Q: The target is chemotaxis protein CheW from Haloarculaceae: MSGGTATVDAPEQVLVFSLGADRFCVGIDRIDEIVEADTVSSLPGAPPLVEGVMNLRGETTTVIDPSSVLDGDSTATTRQVIIFDTDDDRKVGWLVDRVHRVEDLADPETEPVEDNQYVEGILQTDDGFVLWVAPGPVHSRLD

The starting antibody Fv, numbered sequentially along each chain, is: VH: QVQLKQSDAELVKPGASVKISCKASGYELIFYRLHWVKQKPEQGLDWIGYINALTDKVKYNEKFKDKVTLTADKSSSTASMHLNSLTSEDSAVYFCKRDPEKFDYWGQGTTLTVSS VL: DILMTQSHKFMSTSVGDRVSITCKASQDIEYMLAWYQQKPGRSPKVLIYSASSRYTGVPDRFTGSGSGTDFTLTISNVQSEDLTDYFCQQDYGDVLTFGVGTKLELK

Structure prediction before any mutation:
């Protein structure tokens, strides 16, 4: 019999987004807002995770491209940024192909995922399965 | 096409409460902050606050925080502003507006008249 | 709060003229300023965002300039439909504040 994996409590609400053909979600608790990606300024010499910066109402936000750590294949020419609040008062944005919706998860069923530290599991939504992403581990790559 | 449709004009008595609604169509309410703005006749515009329908978080202008409560209902795509303890100073046109300004759109306004 | 000052409440002009409406912020707001037009009984309509970017469909005769604390809306070749109210708005931070407006009227 194979060993079990650790389970974590799925969030009650998630934001569903895509990178290419792949669907992901993240718990809504850490999200501040969604904005369009038309003002991201690249930073020469930045690591592959960092796409650039944007100035959002006088506050600098670091914008990352999570496709490099989530193995997504971005294909969109016009993208959106999901703005997160972090524990240390930084604003971090995720450049994603499209934000779809907020999904309410009443008694969600989760399936564990092995070999990916950024993914907590697979969740069933109304439109199929999505990969549930943990923002903390993703953001820790910036340290 | 984007539309922010506000509820009809209200005539109310001092001391009453009122709810002004703003129904969004042509876009998803969760993608934009929604602001509320007060305009008295022949006067400037006063910012009341915003609601983030994605997270239900609100921010109030301090001078309105005891007067106003902002809510949003994602399922009906409707944001609402509740005003309590009405006085003649609350008589104004109230607008909902979408941010940011690159994607600006305003409701048609709701005239509130508080009888003296 | 960031105070937005429009020094002229009224300005007189003639059709075909060039007019400049000014707005001053009480602190540095970078480029985070919008200009609105409002006709009587109507909702405000944005003309310029981010100090100098023209909103979709706004005629070329409307031009925004400035940064920091001093901003200008210039209307070249004024048309009769331009004789109405104009006000600025800052969006630096989470709080919006508005200028009191400048009414553009026929000389």
């Amino acid at each position: 019999m194979s060993g079990g994996t650790a389970t974590v409590d799925a969030p009650e609400q998630v934001l569903v987004f895509s990178l290419g053909a792949d669907r992901f979600c993240v718990g809504i608790d850490r999200i501040d807002e969604i904005v369009e990606a038309d003002t991201v300024s690249s930073l020469p010499g930045a690591p592959p995770l960092v796409e650039g910066v944007m100035n959002l109402r006088g506050e600098t936000t670091t914008v990352i491209d999570p496709s490099s750590v989530l193995d997504g294949d971005s294909t969109a020419t016009t993208r959106q940024v999901i703005i997160f609040d972090t524990d240390d008062d930084r604003k971090v944005g995720w450049l994603v192909d499209r934000v779809h919706r907020v999904e309410d998860l009443a008694d969600p069923e989760t399936e564990p995922v092995e070999d990916n530290q950024y993914v907590e599991g697979i969740l069933q939504t109304d439109d199929g399965f999505v990969l549930w992403v943990a923002p903390g581990p993703v953001h820790s790559r910036l340290d | 096409q984007v539309q922010l449709k506000q509820s009809d004009a209200e005539l109310v008595k001092p001391g009453a409460s009122v709810k002004i609604s703003c129904k969004a169509s042509g876009y998803e309410l969760i993608f934009y902050r929604l602001h509320w703005v007060k305009q008295k006749p022949e006067q400037g515009l006063d910012w009341i606050g915003y609601i983030n329908a994605l997270t239900d978080k609100v921010k109030y202008n301090e001078k309105f925080k005891d007067k106003v409560t902002l809510t949003a209902d994602k399922s009906s795509s409707t944001a609402s502003m509740h005003l309590n303890s009405l006085t003649s100073e609350d008589s104004a046109v109230y607008f909902c507006k979408r941010d940011p300004e690159k994607f600006d759109y305003w409701g048609q306004g709701t005239t509130l008249t508080v009888s003296s | 709060d960031i105070l937005m000052t429009q020094s002229h409440k009224f300005m007189s002009t003639s059709v075909g003229d060039r007019v400049s409406i000014t707005c001053k912020a009480s602190q540095d707001i970078e480029y985070m300023l919008a200009w609105y037009q409002q006709k009587p009984g109507r909702s405000p309509k944005v003309l310029i965002y981010s100090a100098s970017s023209r909103y979709t469909g706004v005629p070329d005769r409307f031009t925004g300039s400035g940064s920091g604390t001093d901003f200008t809306l210039t209307i070249s070749n004024v048309q009769s439909e331009d004789l109405t109210d104009y006000f600025c708005q800052q969006d630096y931070g989470d709080v919006l504040t508005f200028g009191v407006g400048t009414k553009l009227e026929l000389k």

A: All structures and binding effects here are predictions from modelled interfaces, not measurements.

Q: The first variant combines L:p.Glu30Gln and L:p.Asp91Asn in the light chain. L:Glu30 hydrogen-bonds to target Asn55, while L:Asp91 only grazes target Arg57. What happens?

A: Predicted binding is stronger, and this variant becomes the reference. Both amides keep the old contacts. Elsewhere, heavy-chain H:Tyr32 gains a hydrogen bond to target Glu36, and L:Met32 loses contact with target Gly58. Shedding negative charge may suit this acidic target, though neither mutation can be credited alone.

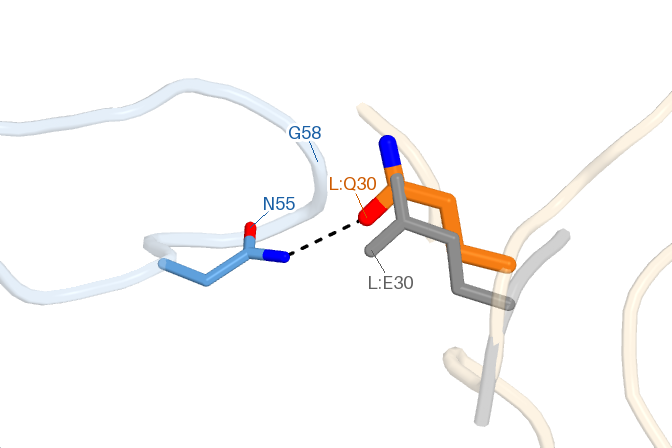
L:p.Glu30Gln is shown with the old side chain gray, the new one orange, and target Asn55 and Gly58 blue. Here and below, any dashes link polar atoms that lie close in one sampled model; the discussion ignores those that don't recur across predictions.

Q: H:Ile30 rests against target Arg101, and H:Phe31 against target Ile34 and Val99. What about H:p.Ile30Tyr with H:p.Phe31Gln?

A: Predicted affinity is about the same, so the reference stays. H:Tyr30 touches target Arg101 and Val102. Hydrogen bonds to the target backbone form from H:Tyr30 to Val102, H:Gln31 to Val99 and L:Gln30 to Gly58. Losing the phenylalanine's packing and a salt bridge between H:Lys102 and target Asp38 may cancel those gains.

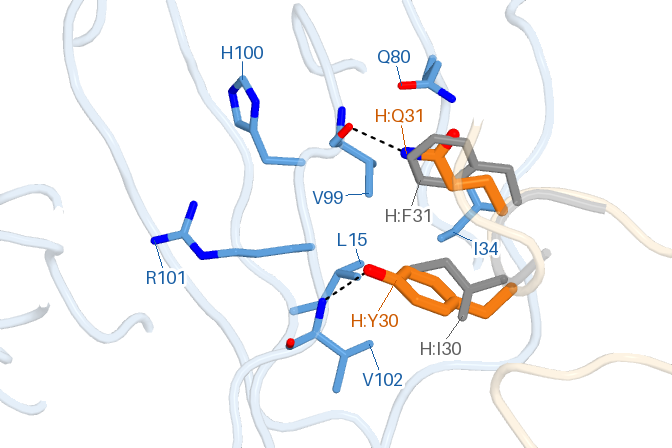
H:p.Ile30Tyr and H:p.Phe31Gln appear with target Ile34, Val99, Arg101 and Val102.

Q: L:Asn91 brushes target Arg57, and L:Gly93 shares a backbone-to-backbone hydrogen bond with it. How do L:p.Asn91Trp and L:p.Gly93Trp fare?

A: The variant is predicted to bind far more weakly. No reliable binding arrangement emerges, so contacts cannot explain why. Two bulky rings so close together may crowd CDR-L3.

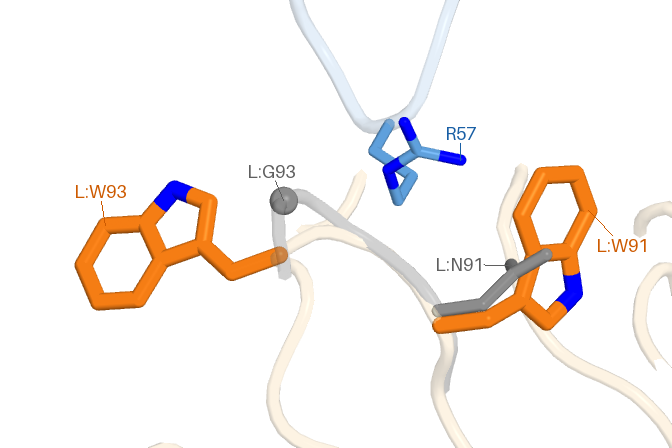
L:p.Asn91Trp and L:p.Gly93Trp are drawn with target Arg57.

Q: In CDR-H2, H:Thr55 makes only glancing contact with target Ile28, Ile31 and Asp32. What does H:p.Thr55Asn do?

A: It is predicted to boost binding and joins the reference. H:Asn55 hydrogen-bonds to the backbone of target Ile31 and Asp32, and H:Lys57 gains a salt bridge to that aspartate. The amide probably reaches backbone groups that the shorter threonine cannot.

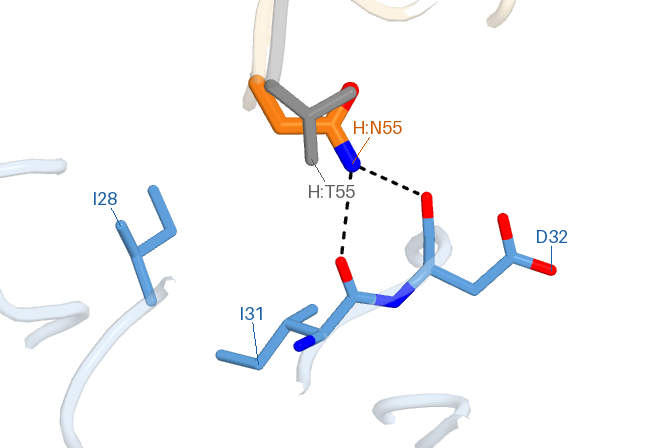
H:p.Thr55Asn is shown with target Ile28, Ile31 and Asp32.

Q: L:Tyr92 lies against Gly58 in a target loop. What follows from L:p.Tyr92His?

A: Predicted binding hardly changes, and the mutation is not kept. Histidine also lies against target Gly58, so a smaller ring seems sufficient.

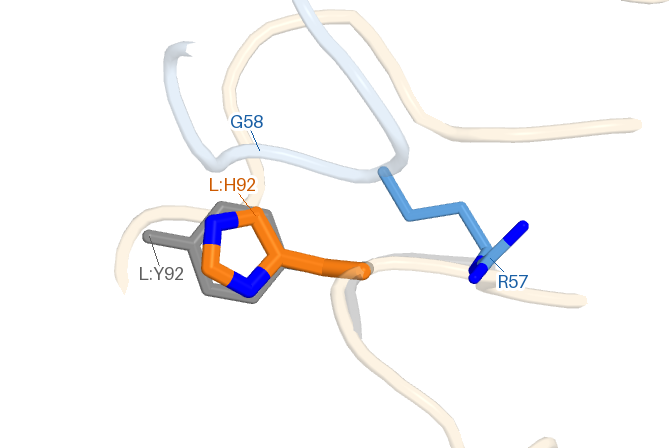
L:p.Tyr92His appears with target Arg57 and Gly58.

Q: And if L:p.Tyr92Arg replaces that same ring on target Gly58?

A: Predicted affinity again holds level, and tyrosine stays. The arginine only skims target Arg57 and Gly58, suggesting that close packing here contributes little.

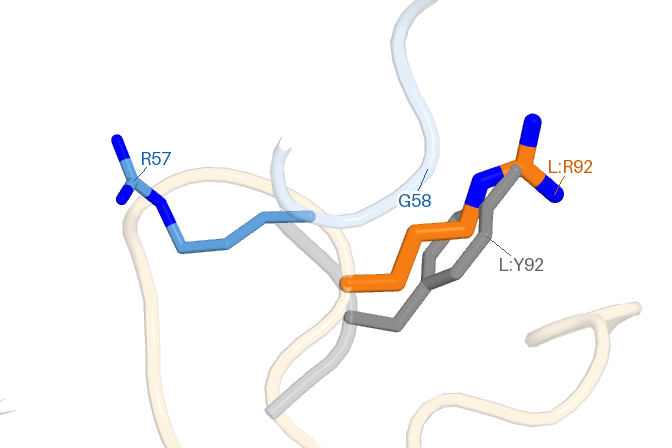
L:p.Tyr92Arg is drawn with target Arg57 and Gly58.

Q: In the reference, H:Ile30 contacts target Arg101 and Val102, and H:Lys57 pairs with target Asp32. What about H:p.Ile30Leu plus H:p.Lys57Leu?

A: The modelled interface deteriorates sharply. H:Leu30 retains only target Val102, and H:Leu57 has no stable partner, although H:Phe31 picks up target Leu15 and Arg101. The lost salt bridge is a plausible cause, but the change at H:30 may contribute.

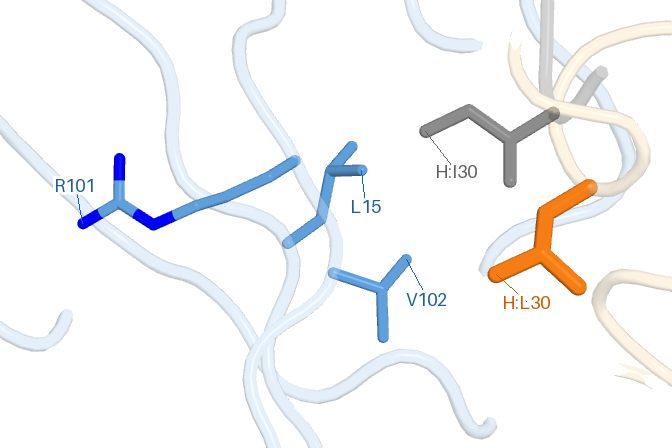
H:p.Ile30Leu is shown with target Leu15, Arg101 and Val102.

Q: H:Arg33 presses against target Arg57 despite their like charges, and H:Asn55 bonds to the backbone of target Ile31 and Asp32. How does H:p.Arg33Gly with H:p.Asn55Lys compare?

A: Predicted affinity decreases greatly. H:Gly33 makes no lasting contact, and H:Lys55 merely brushes target Asp29 and Ile31. The antibody shifts, bringing H:Tyr50 and H:Asp99 to target Arg57 while L:Met32 leaves it, and L:Gln30 loses its bond to target Asn55. Removing the arginine's packing and the backbone bonds together probably unseats the binder.

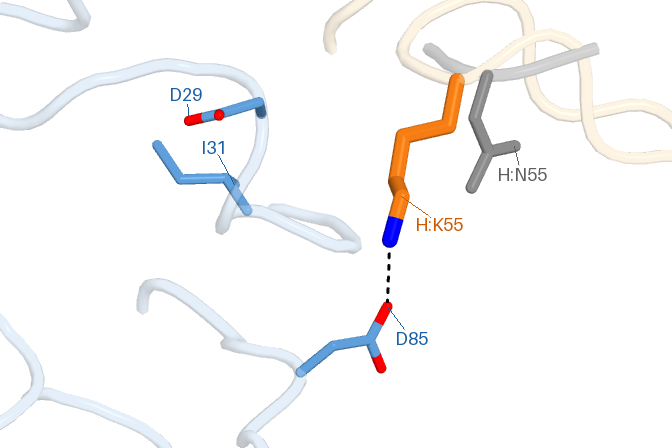
H:p.Asn55Lys appears with target Asp29, Ile31 and Asp85, with the old binder superimposed on the new pose.

Q: What if H:p.Arg33Lys and L:p.Tyr92Trp replace the side chains resting on target Arg57 and Gly58, respectively?

A: Predicted binding is much weaker. H:Lys33 forms a salt bridge with target Glu33 and stays near the positive charge of target Arg57 without packing against it. L:Trp92 still meets target Gly58, but L:Asp94 loses its salt bridge to target Arg57. Disruption around that arginine may outweigh the new pairing, with either mutation potentially responsible.

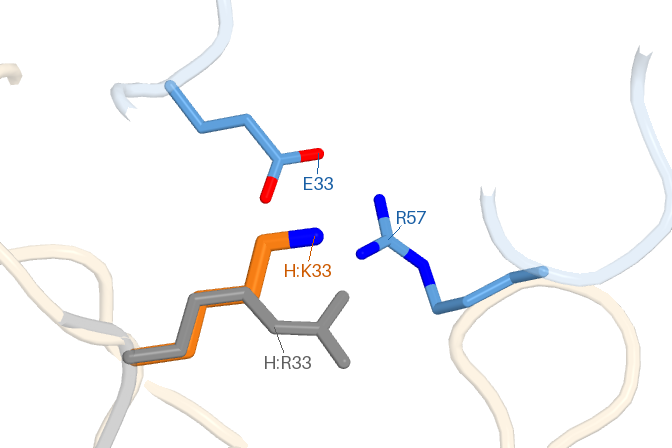
H:p.Arg33Lys is drawn with target Glu33 and Arg57.

Q: H:Phe31 sits on Ile34 and Val99 in the target's strands. What does H:p.Phe31Met do?

A: Predicted affinity is essentially unchanged, and the reference stands. Methionine keeps both contacts and reaches target Gln80, while H:Tyr32 settles against target Glu36. A flexible hydrophobic side chain can apparently stand in for the ring.

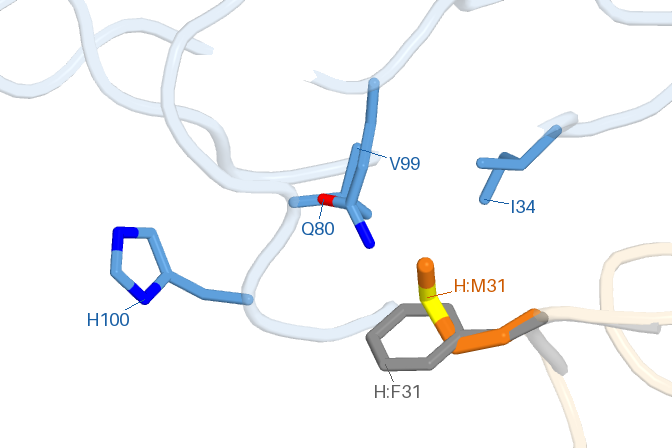
H:p.Phe31Met is shown with target Ile34, Gln80 and Val99.

Q: Consider H:p.Phe31Trp with L:p.Gly93Trp, changing that same phenylalanine and the glycine bonded to target Arg57's backbone. What is the result?

A: Predicted binding is about equal, so neither is kept. H:Trp31 contacts target Gln80, Arg98 and Val99, and hydrogen-bonds to the valine's backbone. L:Trp93 preserves the backbone bond, but L:Asp94 loses its salt bridge, so gains and losses may balance. Tolerance of L:Trp93 here suggests that the earlier double-tryptophan variant suffers from L:Trp91 or from the combination.

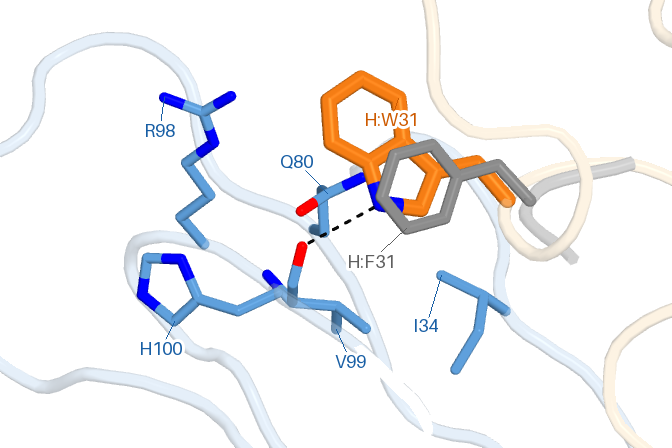
H:p.Phe31Trp appears with target Ile34, Gln80, Arg98 and Val99.

Q: With H:Phe31 on target Ile34 and Val99, and L:Asp94 paired with target Arg57, what comes of H:p.Phe31Tyr plus L:p.Asp94Pro?

A: The pair is predicted to diminish binding severely. The modelled placement is too uncertain to reveal contacts. Proline removes the charge and may distort CDR-L3, while tyrosine's hydroxyl might fit the hydrophobic patch poorly, but both ideas are conjecture.

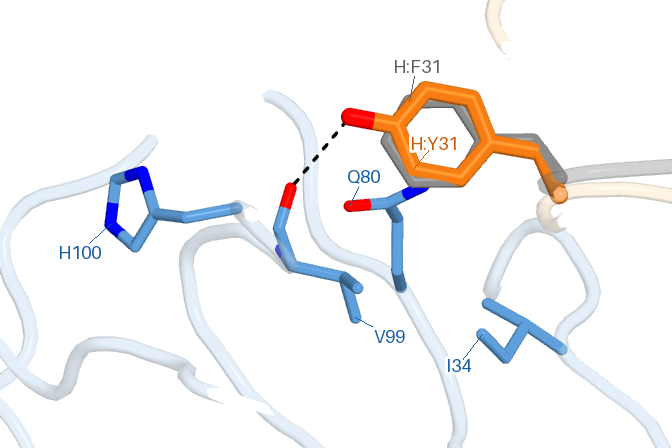
H:p.Phe31Tyr is drawn with target Ile34, Gln80, Val99 and His100.

Q: L:Gln30 hydrogen-bonds to target Asn55, and L:Tyr92 leans on target Gly58. How about L:p.Gln30Asp and L:p.Tyr92Glu?

A: Predicted affinity decreases steeply. L:Asp30 scarcely reaches target Asn55, and L:Glu92 only grazes target Arg57 and Gly58. Since arginine at L:92 loosens the same packing without a penalty, the lost hydrogen bond or the added negative charge seems a likelier cause.

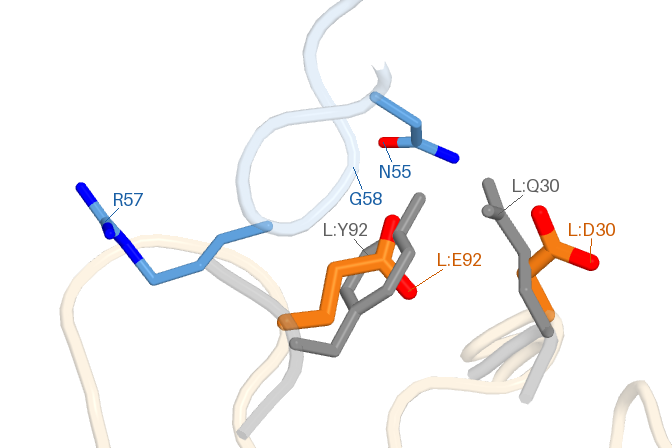
L:p.Gln30Asp and L:p.Tyr92Glu are shown with target Asn55, Arg57 and Gly58.

Q: In CDR-H3, H:Phe103 lies against target Glu36. What happens when H:p.Phe103Tyr accompanies L:p.Tyr92His at the contact with target Gly58?

A: The variant is predicted to bind more tightly, and both mutations enter the reference. H:Tyr103 keeps the packing and adds a hydrogen bond to target Glu36, while L:His92 stays on target Gly58. Because the histidine alone makes little difference, the gain probably comes from the new hydroxyl, a good donor for a carboxylate.

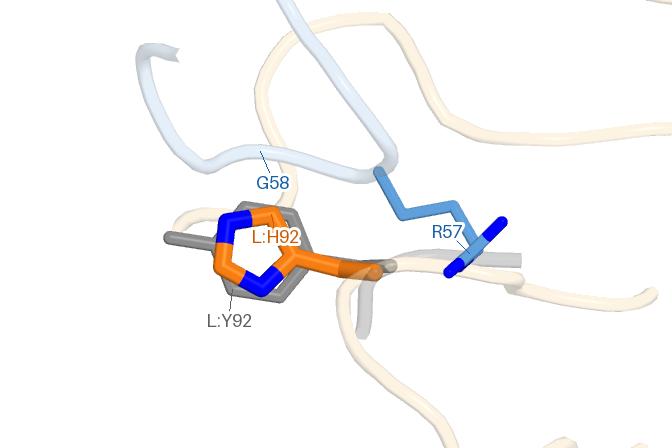
L:p.Tyr92His is pictured with target Arg57 and Gly58.

Q: H:Glu28 has no consistent target partner, while H:Phe31 covers target Ile34 and Val99. What do H:p.Glu28Asn and H:p.Phe31Leu change?

A: Predicted binding remains similar, and neither is carried forward. H:Asn28 just brushes target His100, and leucine keeps both hydrophobic contacts, which probably explains the tie.

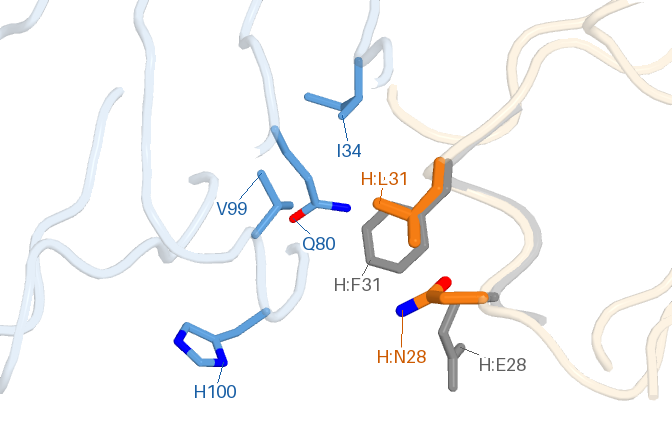
H:p.Glu28Asn and H:p.Phe31Leu appear with target Ile34, Val99 and His100.

Q: Which design is best overall?

A: The one carrying H:p.Thr55Asn, H:p.Phe103Tyr, L:p.Glu30Gln, L:p.Asp91Asn and L:p.Tyr92His. It is predicted to bind far more tightly than the start, with a confidently modelled interface. Its sequence is: VH: QVQLKQSDAELVKPGASVKISCKASGYELIFYRLHWVKQKPEQGLDWIGYINALNDKVKYNEKFKDKVTLTADKSSSTASMHLNSLTSEDSAVYFCKRDPEKYDYWGQGTTLTVSS VL: DILMTQSHKFMSTSVGDRVSITCKASQDIQYMLAWYQQKPGRSPKVLIYSASSRYTGVPDRFTGSGSGTDFTLTISNVQSEDLTDYFCQQNHGDVLTFGVGTKLELK

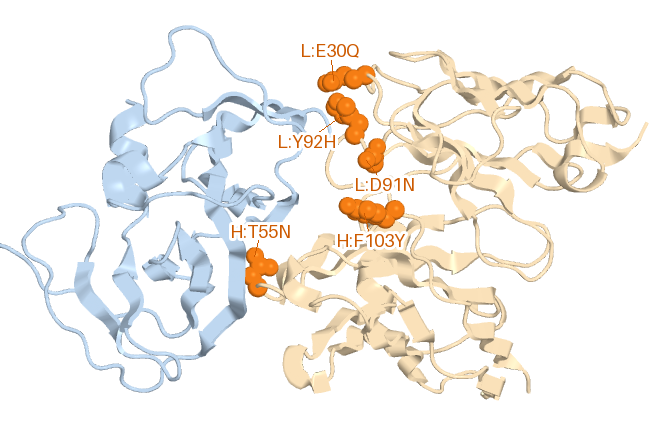
The final complex shows the target in pale blue and the binder in pale orange, with side chains that differ from the start as orange spheres.

Q: What does this target want from a binder?

A: The predictions favor hydrogen-bond donors and positive charges facing the target's acidic stretch from Asp32 to Asp38. H:Asn52 and H:Asn55 hold the backbone around target Asp32, and H:Lys57 pairs with its side chain. H:Tyr32 and H:Tyr103 bond to target Glu36, while H:Lys102 bridges target Glu36 and Asp38.

They also favor surrounding target Arg57 with H:Arg33, L:Met32, L:Asp94 and the backbone at L:93, with a neutral glutamine at L:30 reaching target Asn55. Hydrophobic side chains at H:30, H:31 and H:54 cover the target's strands. There is latitude at H:31, where methionine or leucine serves about as well as phenylalanine, and at L:92, which accepts tyrosine, histidine or arginine.

The warnings all come from paired mutations, so individual blame is uncertain. The predictions argue against replacing H:Arg33, giving up the bonds of H:Asn55 or H:Lys57, placing acids at L:30 and L:92, and putting tryptophan at L:91 or proline at L:94.